Designing a minibinder against an archaeal nucleotide pyrophosphohydrolase

A tryptophan sits near the C-terminus of this archaeal nucleotide pyrophosphohydrolase, at one end of a largely helical site where hydrophobic side chains are bordered by lysines and acidic residues. Facing the site is a minibinder of 75 residues with three helices.

Target sequence: MFEEGYWSPLSMLASIVEEIGEVSREINALEGYKIKKKGVDTNYKKNIGMELGDLIFSIICLANYYDIDLEENFELILKKYENRDMNRWTKKK

Starting binder sequence: MSPGERLRELKSKMKETLEENKDSEDLDEVMEKFVDIYFDFVDEYEPSDEVKAYGGIILFSLMTIWADRFMKRNN

Predicted starting complex, target first:
């Protein structure tokens, strides 16, 4: 029973999954308008930004539960991908 | 420009946005700025799905770095 542990890791993970669904719904709506050549909602960048913010907030909460410093980890990830991106797309046959 | 050079340019623009907004208290506004840069990149260069995915990693990484710093300085 996780009632007292409502902020348990599993509850936080469930929140993350829910927010991924919200981001997916916004992206699907945007791409649907483009495919049907309908007008694009001029606020789509704001809507997607808000959903990504909610997702990131939930991820930070989970990371803080485990004392994981996401800023430090993503700084390392950016450096890793910078080197990989250079090698991956700079060489042609 | 190669896709790698395009991705480096994207990262540079987002790093500039991170610094320019380092003291902002408006999370929604900052998130929108990052998303705007990403979609401008996608619209201007029409990159392959693979390059878009790497661009997404850059986007998510810098949004998260900003958000984590924001939460740290507000507590």
């Amino acid at each position: 029973m996780f009632e007292e542990g409502y902020w348990s890791p599993l509850s936080m993970l469930a929140s993350i999954v829910e927010e991924i669904g919200e981001v997916s719904r916004e992206i699907n709506a945007l791409e649907g308008y483009k495919i049907k050549k309908k007008g694009v909602d001029t606020n789509y960048k704001k809507n997607i930004g808000m959903e990504l913010g909610d997702l990131i907030f939930s991820i930070i909460c989970l990371a803080n539960y485990y004392d994981i410093d996401l800023e430090e980890n993503f700084e390392l990830i950016l450096k890793k991908y910078e080197n990989r991106d250079m090698n991956r797309w700079t060489k042609k046959k | 420009m190669s896709p790698g050079e395009r991705l480096r340019e994207l990262k540079s623009k987002m790093k500039e946005t991170l610094e320019e907004n380092k003291d902002s208290e408006d999370l929604d506004e900052v998130m929108e700025k990052f998303v705007d840069i990403y979609f401008d990149f996608v619209d201007e260069y029409e990159p392959s799905d693979e390059v878009k995915a790497y661009g997404g990693i850059i986007l998510f990484s810098l949004m998260t770095i900003w958000a984590d710093r924001f939460m740290k300085r507000n507590n």

Nothing here is measured: the structures are computed, and every effect on binding comes from a model's assessment of the predicted interface. Each candidate is made from, and compared with, the best design so far, called the reference. Edits always refer to the binder.

1. What follows from D28→L in helix 2 and R69→Q in helix 3? Predicted affinity decreases sharply, and the starting design remains the reference. There, binder D28 lies against target M50, while binder R69 forms salt bridges with target E71 and E75. The candidate has no reliable binding pose. Glutamine cannot supply arginine's positive charge, a plausible cause, although the edits are not tested separately.

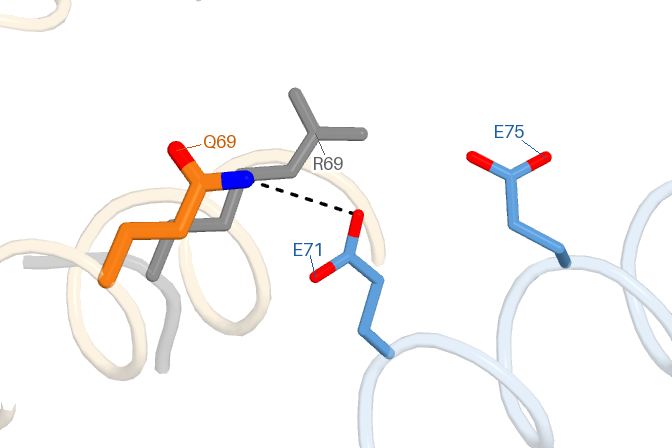
R69→Q beside target E71 and E75; in the close-ups, the old side chain is gray, the new one orange and target residues blue. Each close-up shows one of several predicted models, with close polar atoms joined by dashes; the description keeps to bonds found in a majority of the models.

2. How does the binder respond to M31→T with F60→W? The pair is predicted to be severely damaging and is dropped. In the reference, binder M31 lies over target G49 and G53, and binder F60 nestles against target I56, I59 and F74. The model cannot place the candidate with confidence. Threonine may be too short to cover the glycines, which have no side chains to meet it, or tryptophan too bulky for the phenylalanine's space.

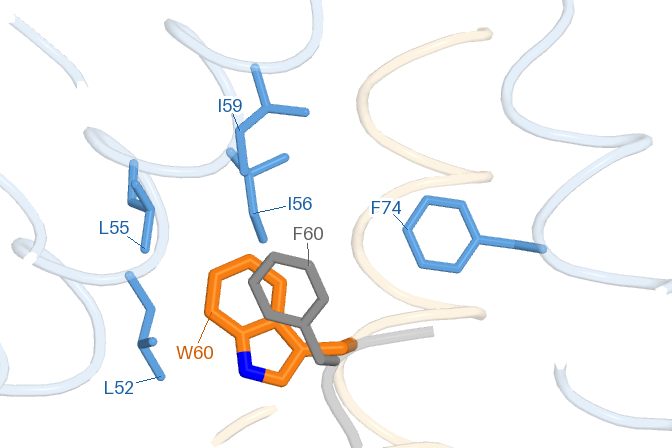
F60→W among target L52, L55, I56, I59 and F74.

3. What about Y54→F and M71→R, both in helix 3? Predicted affinity decreases steeply, so neither is kept. Binder Y54 normally rests against target Y81, D85 and W89, and binder M71 against target F57 and I60. The candidate yields no trustworthy pose. One edit removes a hydroxyl and the other brings a charge to a hydrophobic patch; either could be responsible.

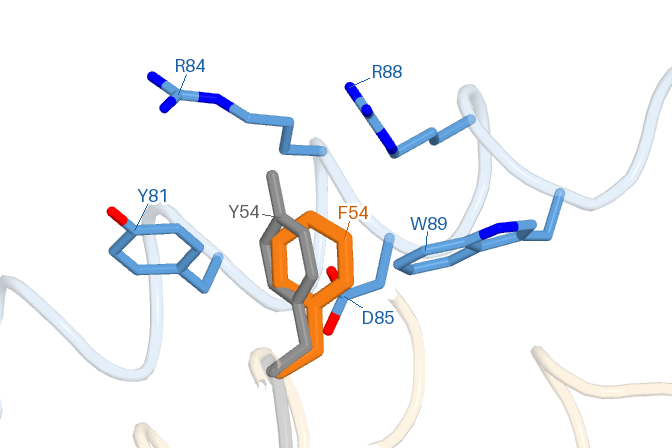
Y54→F, overlaid on the earlier design's pose, with target Y81, R84, D85, R88 and W89.

4. What does Y54→D do alone? Predicted affinity increases, and this candidate becomes the reference. The tyrosine's packing against target Y81, D85 and W89 gives way to a salt bridge with target R88 and a hydrogen bond to target W89. These polar contacts apparently outweigh both the nearby negative charge of target D85 and the loss of binder L7's contact with target W89.

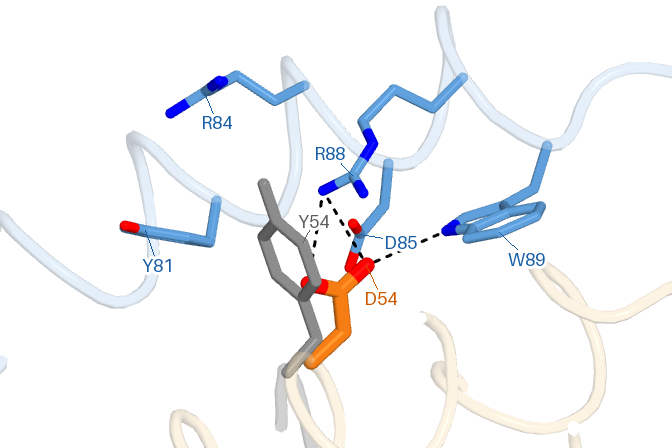
Y54→D with target Y81, R84, D85, R88 and W89.

5. How does F39→E fare in helix 2? It is predicted to be highly damaging, and the phenylalanine stays. The ring of binder F39 contacts target Y44, K45 and I48, whereas glutamate touches only the lysine and forms no salt bridge with it. Because this edit stands alone, the inference is fairly direct: the position needs hydrophobic surface more than a charge opposite to the lysine's.

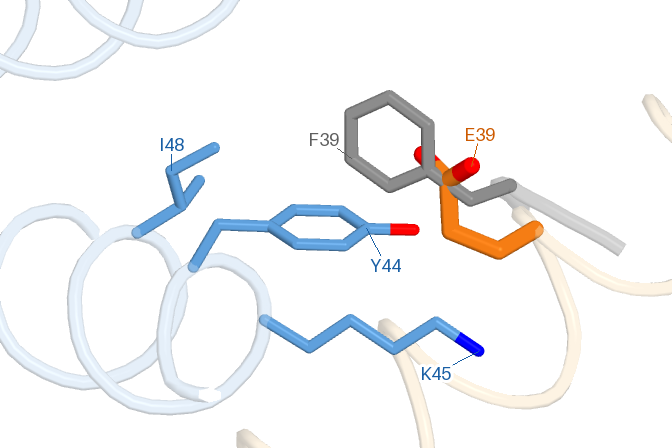
F39→E beside target Y44, K45 and I48.

6. What comes of D68→E, R69→Y and K72→E at the end of helix 3? Predicted affinity decreases greatly, leaving the reference unchanged. Binder D68 had hydrogen-bonded to the backbone of target E71, binder R69 had paired with target E71 and E75, and binder K72 with target D69 and E71. No convincing pose remains. Removing one positive charge and reversing another probably leaves an acidic helix end facing an acidic patch.

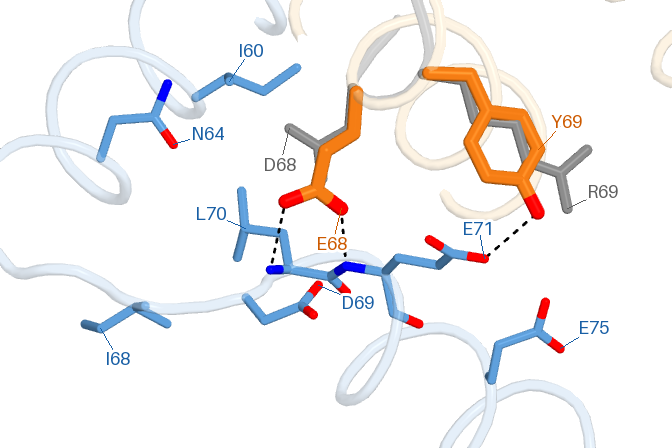
D68→E and R69→Y with target I60, N64, I68, D69, L70, E71 and E75.

7. Take L7→P, D28→E and I58→W, one in each helix: what happens? The set is predicted to be damaging and is discarded. Binder E28 adds a salt bridge to target K46, and binder W58 leans on target L78 and E82, where isoleucine only grazed the leucine. However, position 7 loses its faint target contacts, binder F39 leaves target Y44, and binder K11 switches from target E82 to D85. Proline may distort helix 1, or the tryptophan may displace the binder, offsetting the new contacts.

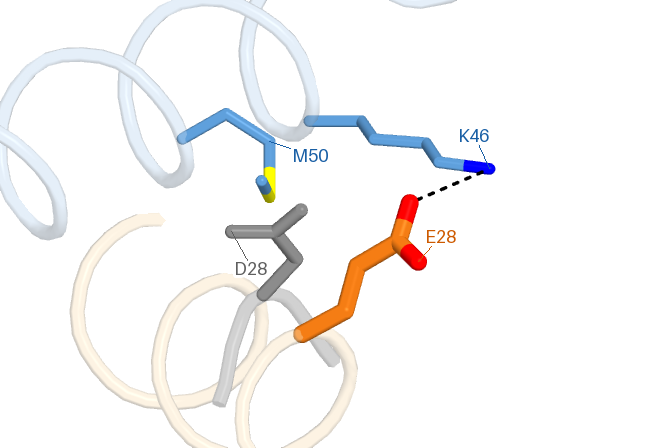
D28→E beside target K46 and M50.

8. What is the effect of G4→S, D54→F and F60→L together? A large decrease in predicted affinity rules them out. In the reference, binder G4 just brushes target W89, binder D54 makes polar contacts with target R88 and W89, and binder F60 meets target I56 and F74. The candidate's pose is too uncertain to read. Phenylalanine cannot reproduce the aspartate's bonds, and leucine offers less surface than the ring it replaces, so both are suspects.

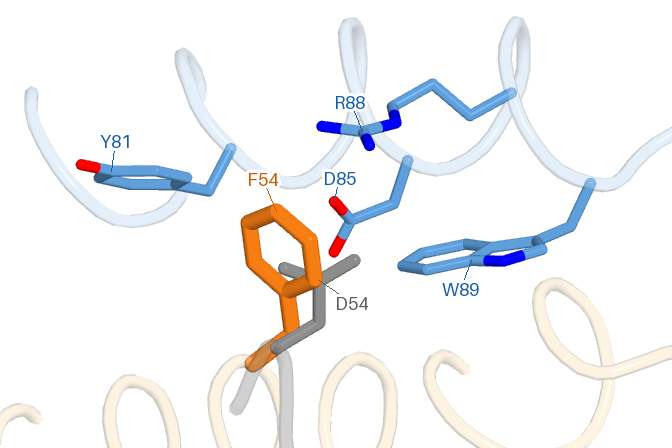
D54→F with target Y81, D85, R88 and W89.

9. How do D28→N, A53→S and I57→T compare with the reference? They are predicted to be tolerated, with no real gain, and are not carried forward. Binder N28 still touches target M50, binder T57 still touches target Y81, and position 53 has no lasting target contact in either form. Modest polar substitutions seem acceptable here, and the charge at binder position 28 appears dispensable.

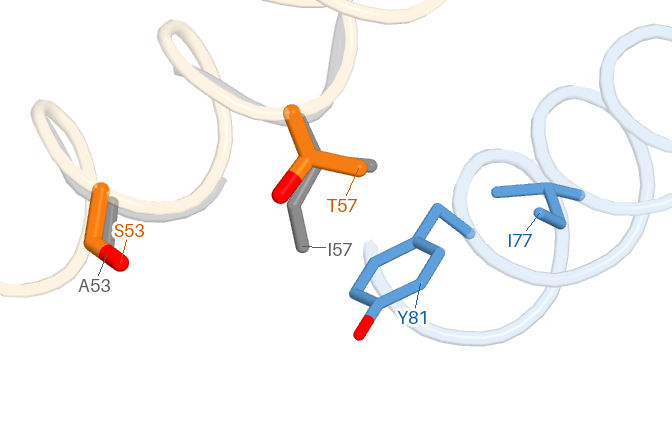
I57→T and A53→S near target I77 and Y81.

10. What results from E32→Q, T64→H and D68→A? Predicted affinity is essentially unchanged, so the reference stands. Binder Q32 adds hydrogen bonds to the backbone of target K45 and G49. Binder H64 keeps target I56 and F74 but trades L70 for I60. Binder A68 sheds both a backbone hydrogen bond to target E71 and the like-charge proximity to target D69 and E71. Gains and losses plausibly cancel.

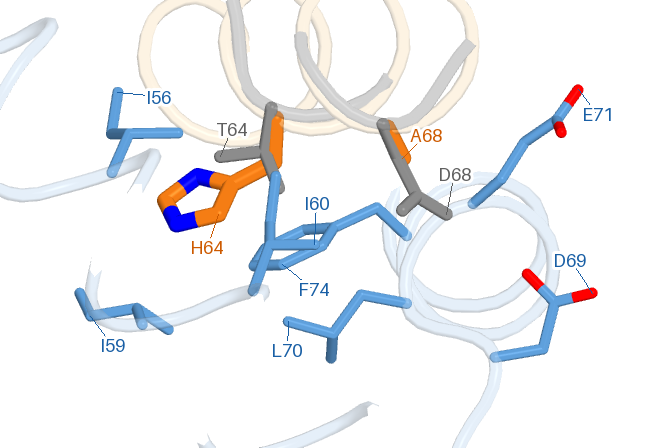
T64→H and D68→A with target I56, I59, I60, D69, L70, E71 and F74.

11. What do D54→F and F60→L do when binder G4 is left alone? They are predicted to be very damaging and are set aside. As in candidate 8, no dependable pose emerges, so the serine there is not needed to explain the loss. Still unresolved is whether the greater cost lies in giving up the bonds to target R88 and W89 or the aromatic contact with target I56 and F74.

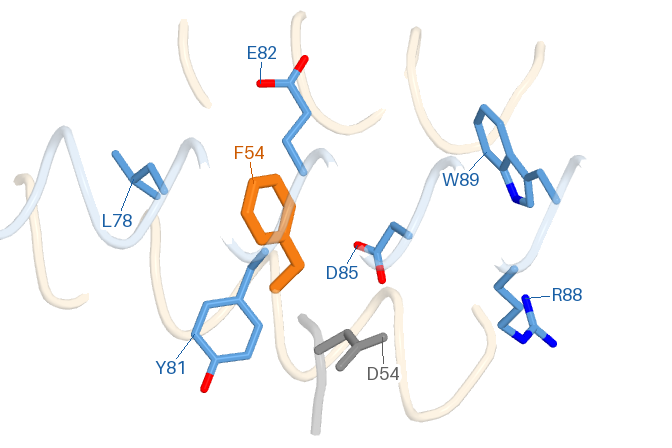
D54→F with target L78, Y81, E82, D85, R88 and W89.

12. And E32→D combined with R69→M? Predicted affinity decreases drastically, and both edits are dropped. Binder E32 had rested on target K46, and binder R69 had bridged target E71 and E75; the candidate cannot be positioned reliably. Aspartate's shorter reach may matter. Yet glutamine, tyrosine and methionine at position 69 all accompany the loss of a credible pose, which points toward the positive charge without isolating it.

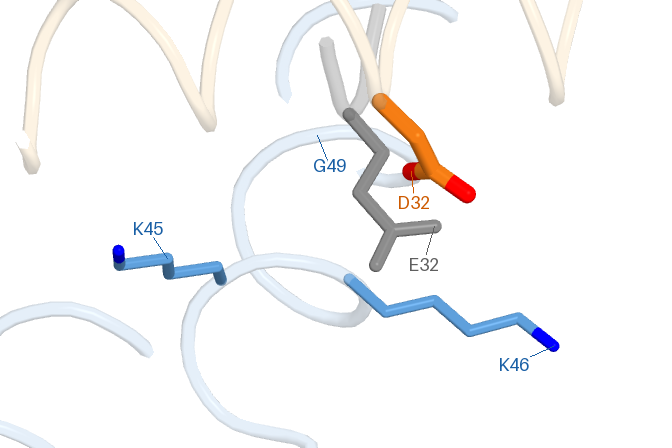
E32→D beside target K45, K46 and G49.

13. What happens with P3→F and M71→V, at opposite ends of the binder? The pair is predicted to be advantageous and defines the new reference. Binder F3 contacts target W89, as proline did, and binder V71 retains target F57 and I60. Helix 1 also gains contacts, binder R8 with target M86 and binder K11 with target L78, including a backbone hydrogen bond. A better-seated helix 1 or a snugger valine could explain the gain.

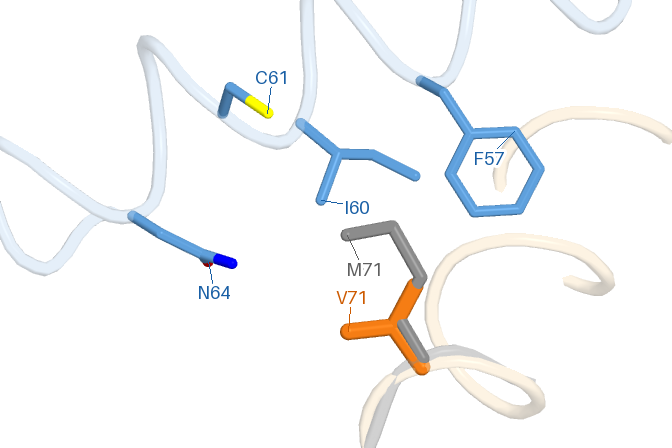
M71→V with target F57, I60, C61 and N64.

14. How does the binder take M31→Q, L59→I and the reversion V71→M? Predicted affinity decreases substantially, and the reference is retained. Binder Q31 touches target G49 but no longer G53, and binder R69 loses its salt bridge to target E75. Position 59 stays clear of the target, and binder M71 has the same partners as valine. Since methionine at 71 serves in earlier references, the polar residue over the glycines is the likelier culprit.

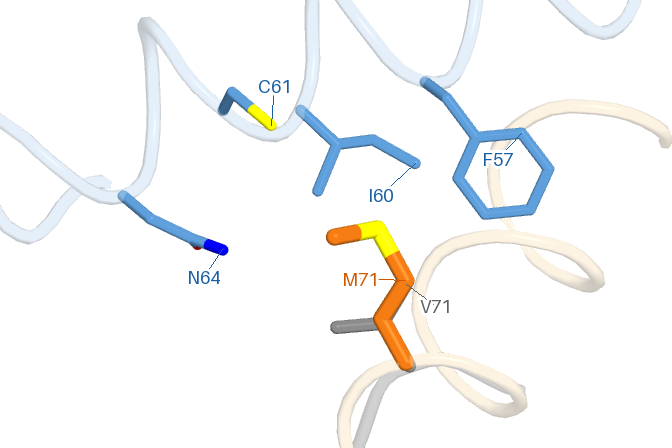
V71→M with target F57, I60, C61 and N64.

15. What follows from R8→F, M31→S and D54→H? The combination is predicted to be strongly damaging and is not kept. Binder F8 forfeits arginine's salt bridge to target E82, and binder S31 fails to reach target G53. Binder H54 lies against target Y81, D85 and W89 and hydrogen-bonds to D85, but lacks the salt bridge to target R88. Blame cannot be apportioned, though every replacement of binder M31 so far accompanies a large loss.

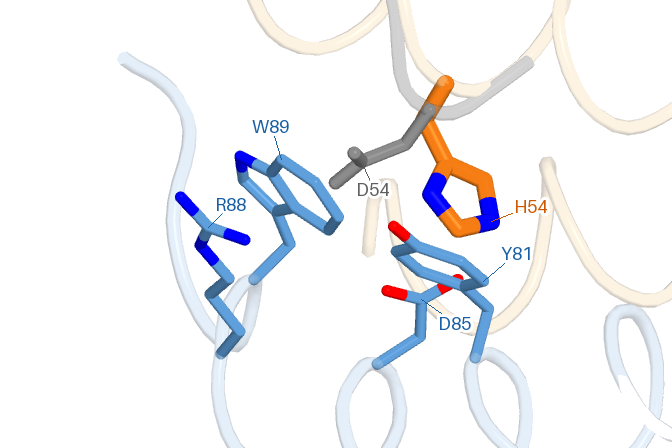
D54→H with target Y81, D85, R88 and W89.

16. What do E32→K and D36→E do in helix 2? Predicted affinity decreases, so the reference holds. Binder K32 touches target K46 and M50, bringing a positive charge to a lysine-rich stretch. Binder E36 loses the aspartate's salt bridge to target K45, although binder D43 picks one up. Binder M31 also slips off target G49. Preserving a charge evidently need not preserve its contact.

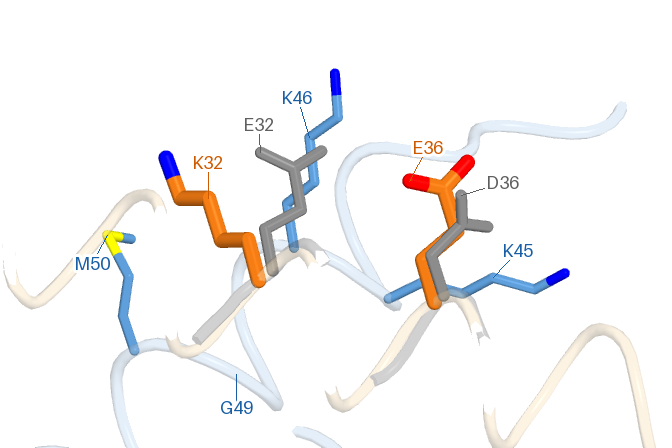
E32→K and D36→E with target K45, K46, G49 and M50.

17. How do the larger side chains of F3→W and T64→I fare? They are predicted to be tolerated but bring no benefit, and neither is adopted. Binder W3 stays on target W89, and binder I64 keeps threonine's partners, target I56, L70 and F74. Binder F60 loses target F74, and binder K11 no longer lies against target L78. The extra bulk may displace about as much contact as it adds.

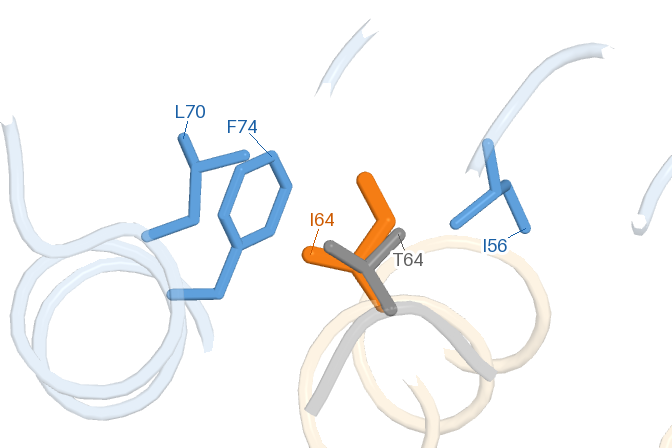
T64→I among target I56, L70 and F74.

18. What is the result of L27→A, D28→Y and T64→V? Predicted affinity increases, and the candidate becomes the reference. Binder Y28 keeps target M50 and also reaches target D54, with which it forms a hydrogen bond. Binder A27 still touches target F57, and binder M31 now does too, perhaps using room vacated by the leucine. Binder V64 presents a nonpolar side chain of threonine's size to target I56, L70 and F74. Each edit could contribute, but none is tested alone.

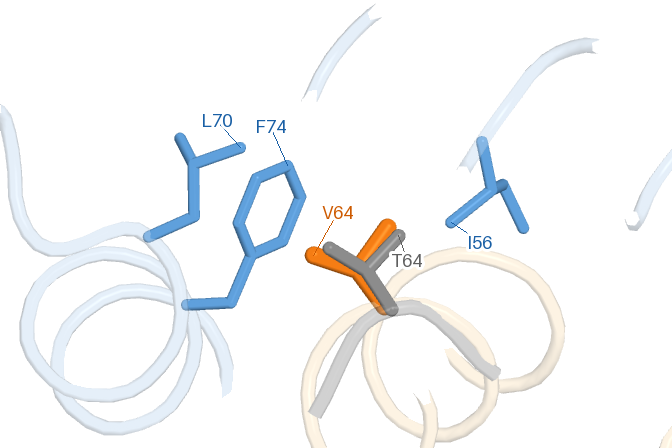
T64→V among target I56, L70 and F74.

Candidate 18 is the best design overall, with a confidently modelled interface and a predicted affinity far above that of the start. It carries P3→F, L27→A, D28→Y, Y54→D, T64→V and M71→V.

Final binder sequence: MSFGERLRELKSKMKETLEENKDSEDAYEVMEKFVDIYFDFVDEYEPSDEVKADGGIILFSLMVIWADRFVKRNN

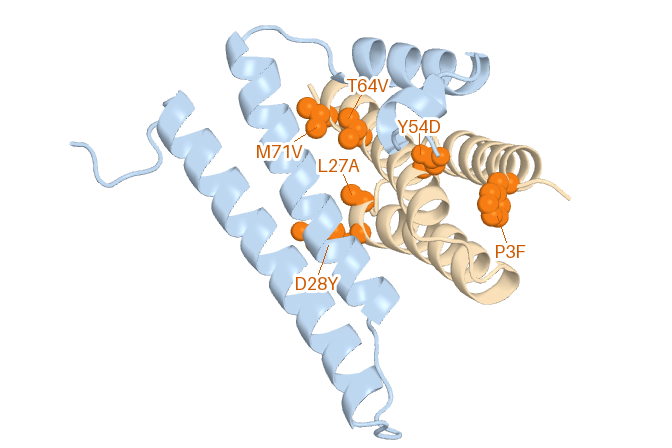
The final complex, with the target pale blue, the binder pale orange and side chains that differ from the start as orange spheres.

The predictions favor a hydrophobic core supplied by helices 2 and 3. Binder F39 covers target Y44, K45 and I48; binder M31 spans target G49, G53 and F57; and binder F60 meets target I56 and F74. Binder position 64 accepts several side chains, with valine in the best design. Small nonpolar residues at binder positions 27 and 71 suit target F57, and a tyrosine at 28 can reach target D54.

Around that core, the predictions favor complementary charges: binder D36 and D40 for target K45, binder R69 and K72 for target D69, E71 and E75, and binder K11 for target E82. Aspartate at binder position 54, near target R88 and W89, is the only isolated predicted gain, although its contacts are not prominent in the final model.

They disfavor a glutamate at binder position 39 most directly. On the evidence of combined edits, they also argue against polar replacements for binder M31, resizing binder F60, and removing positive charge from the end of helix 3.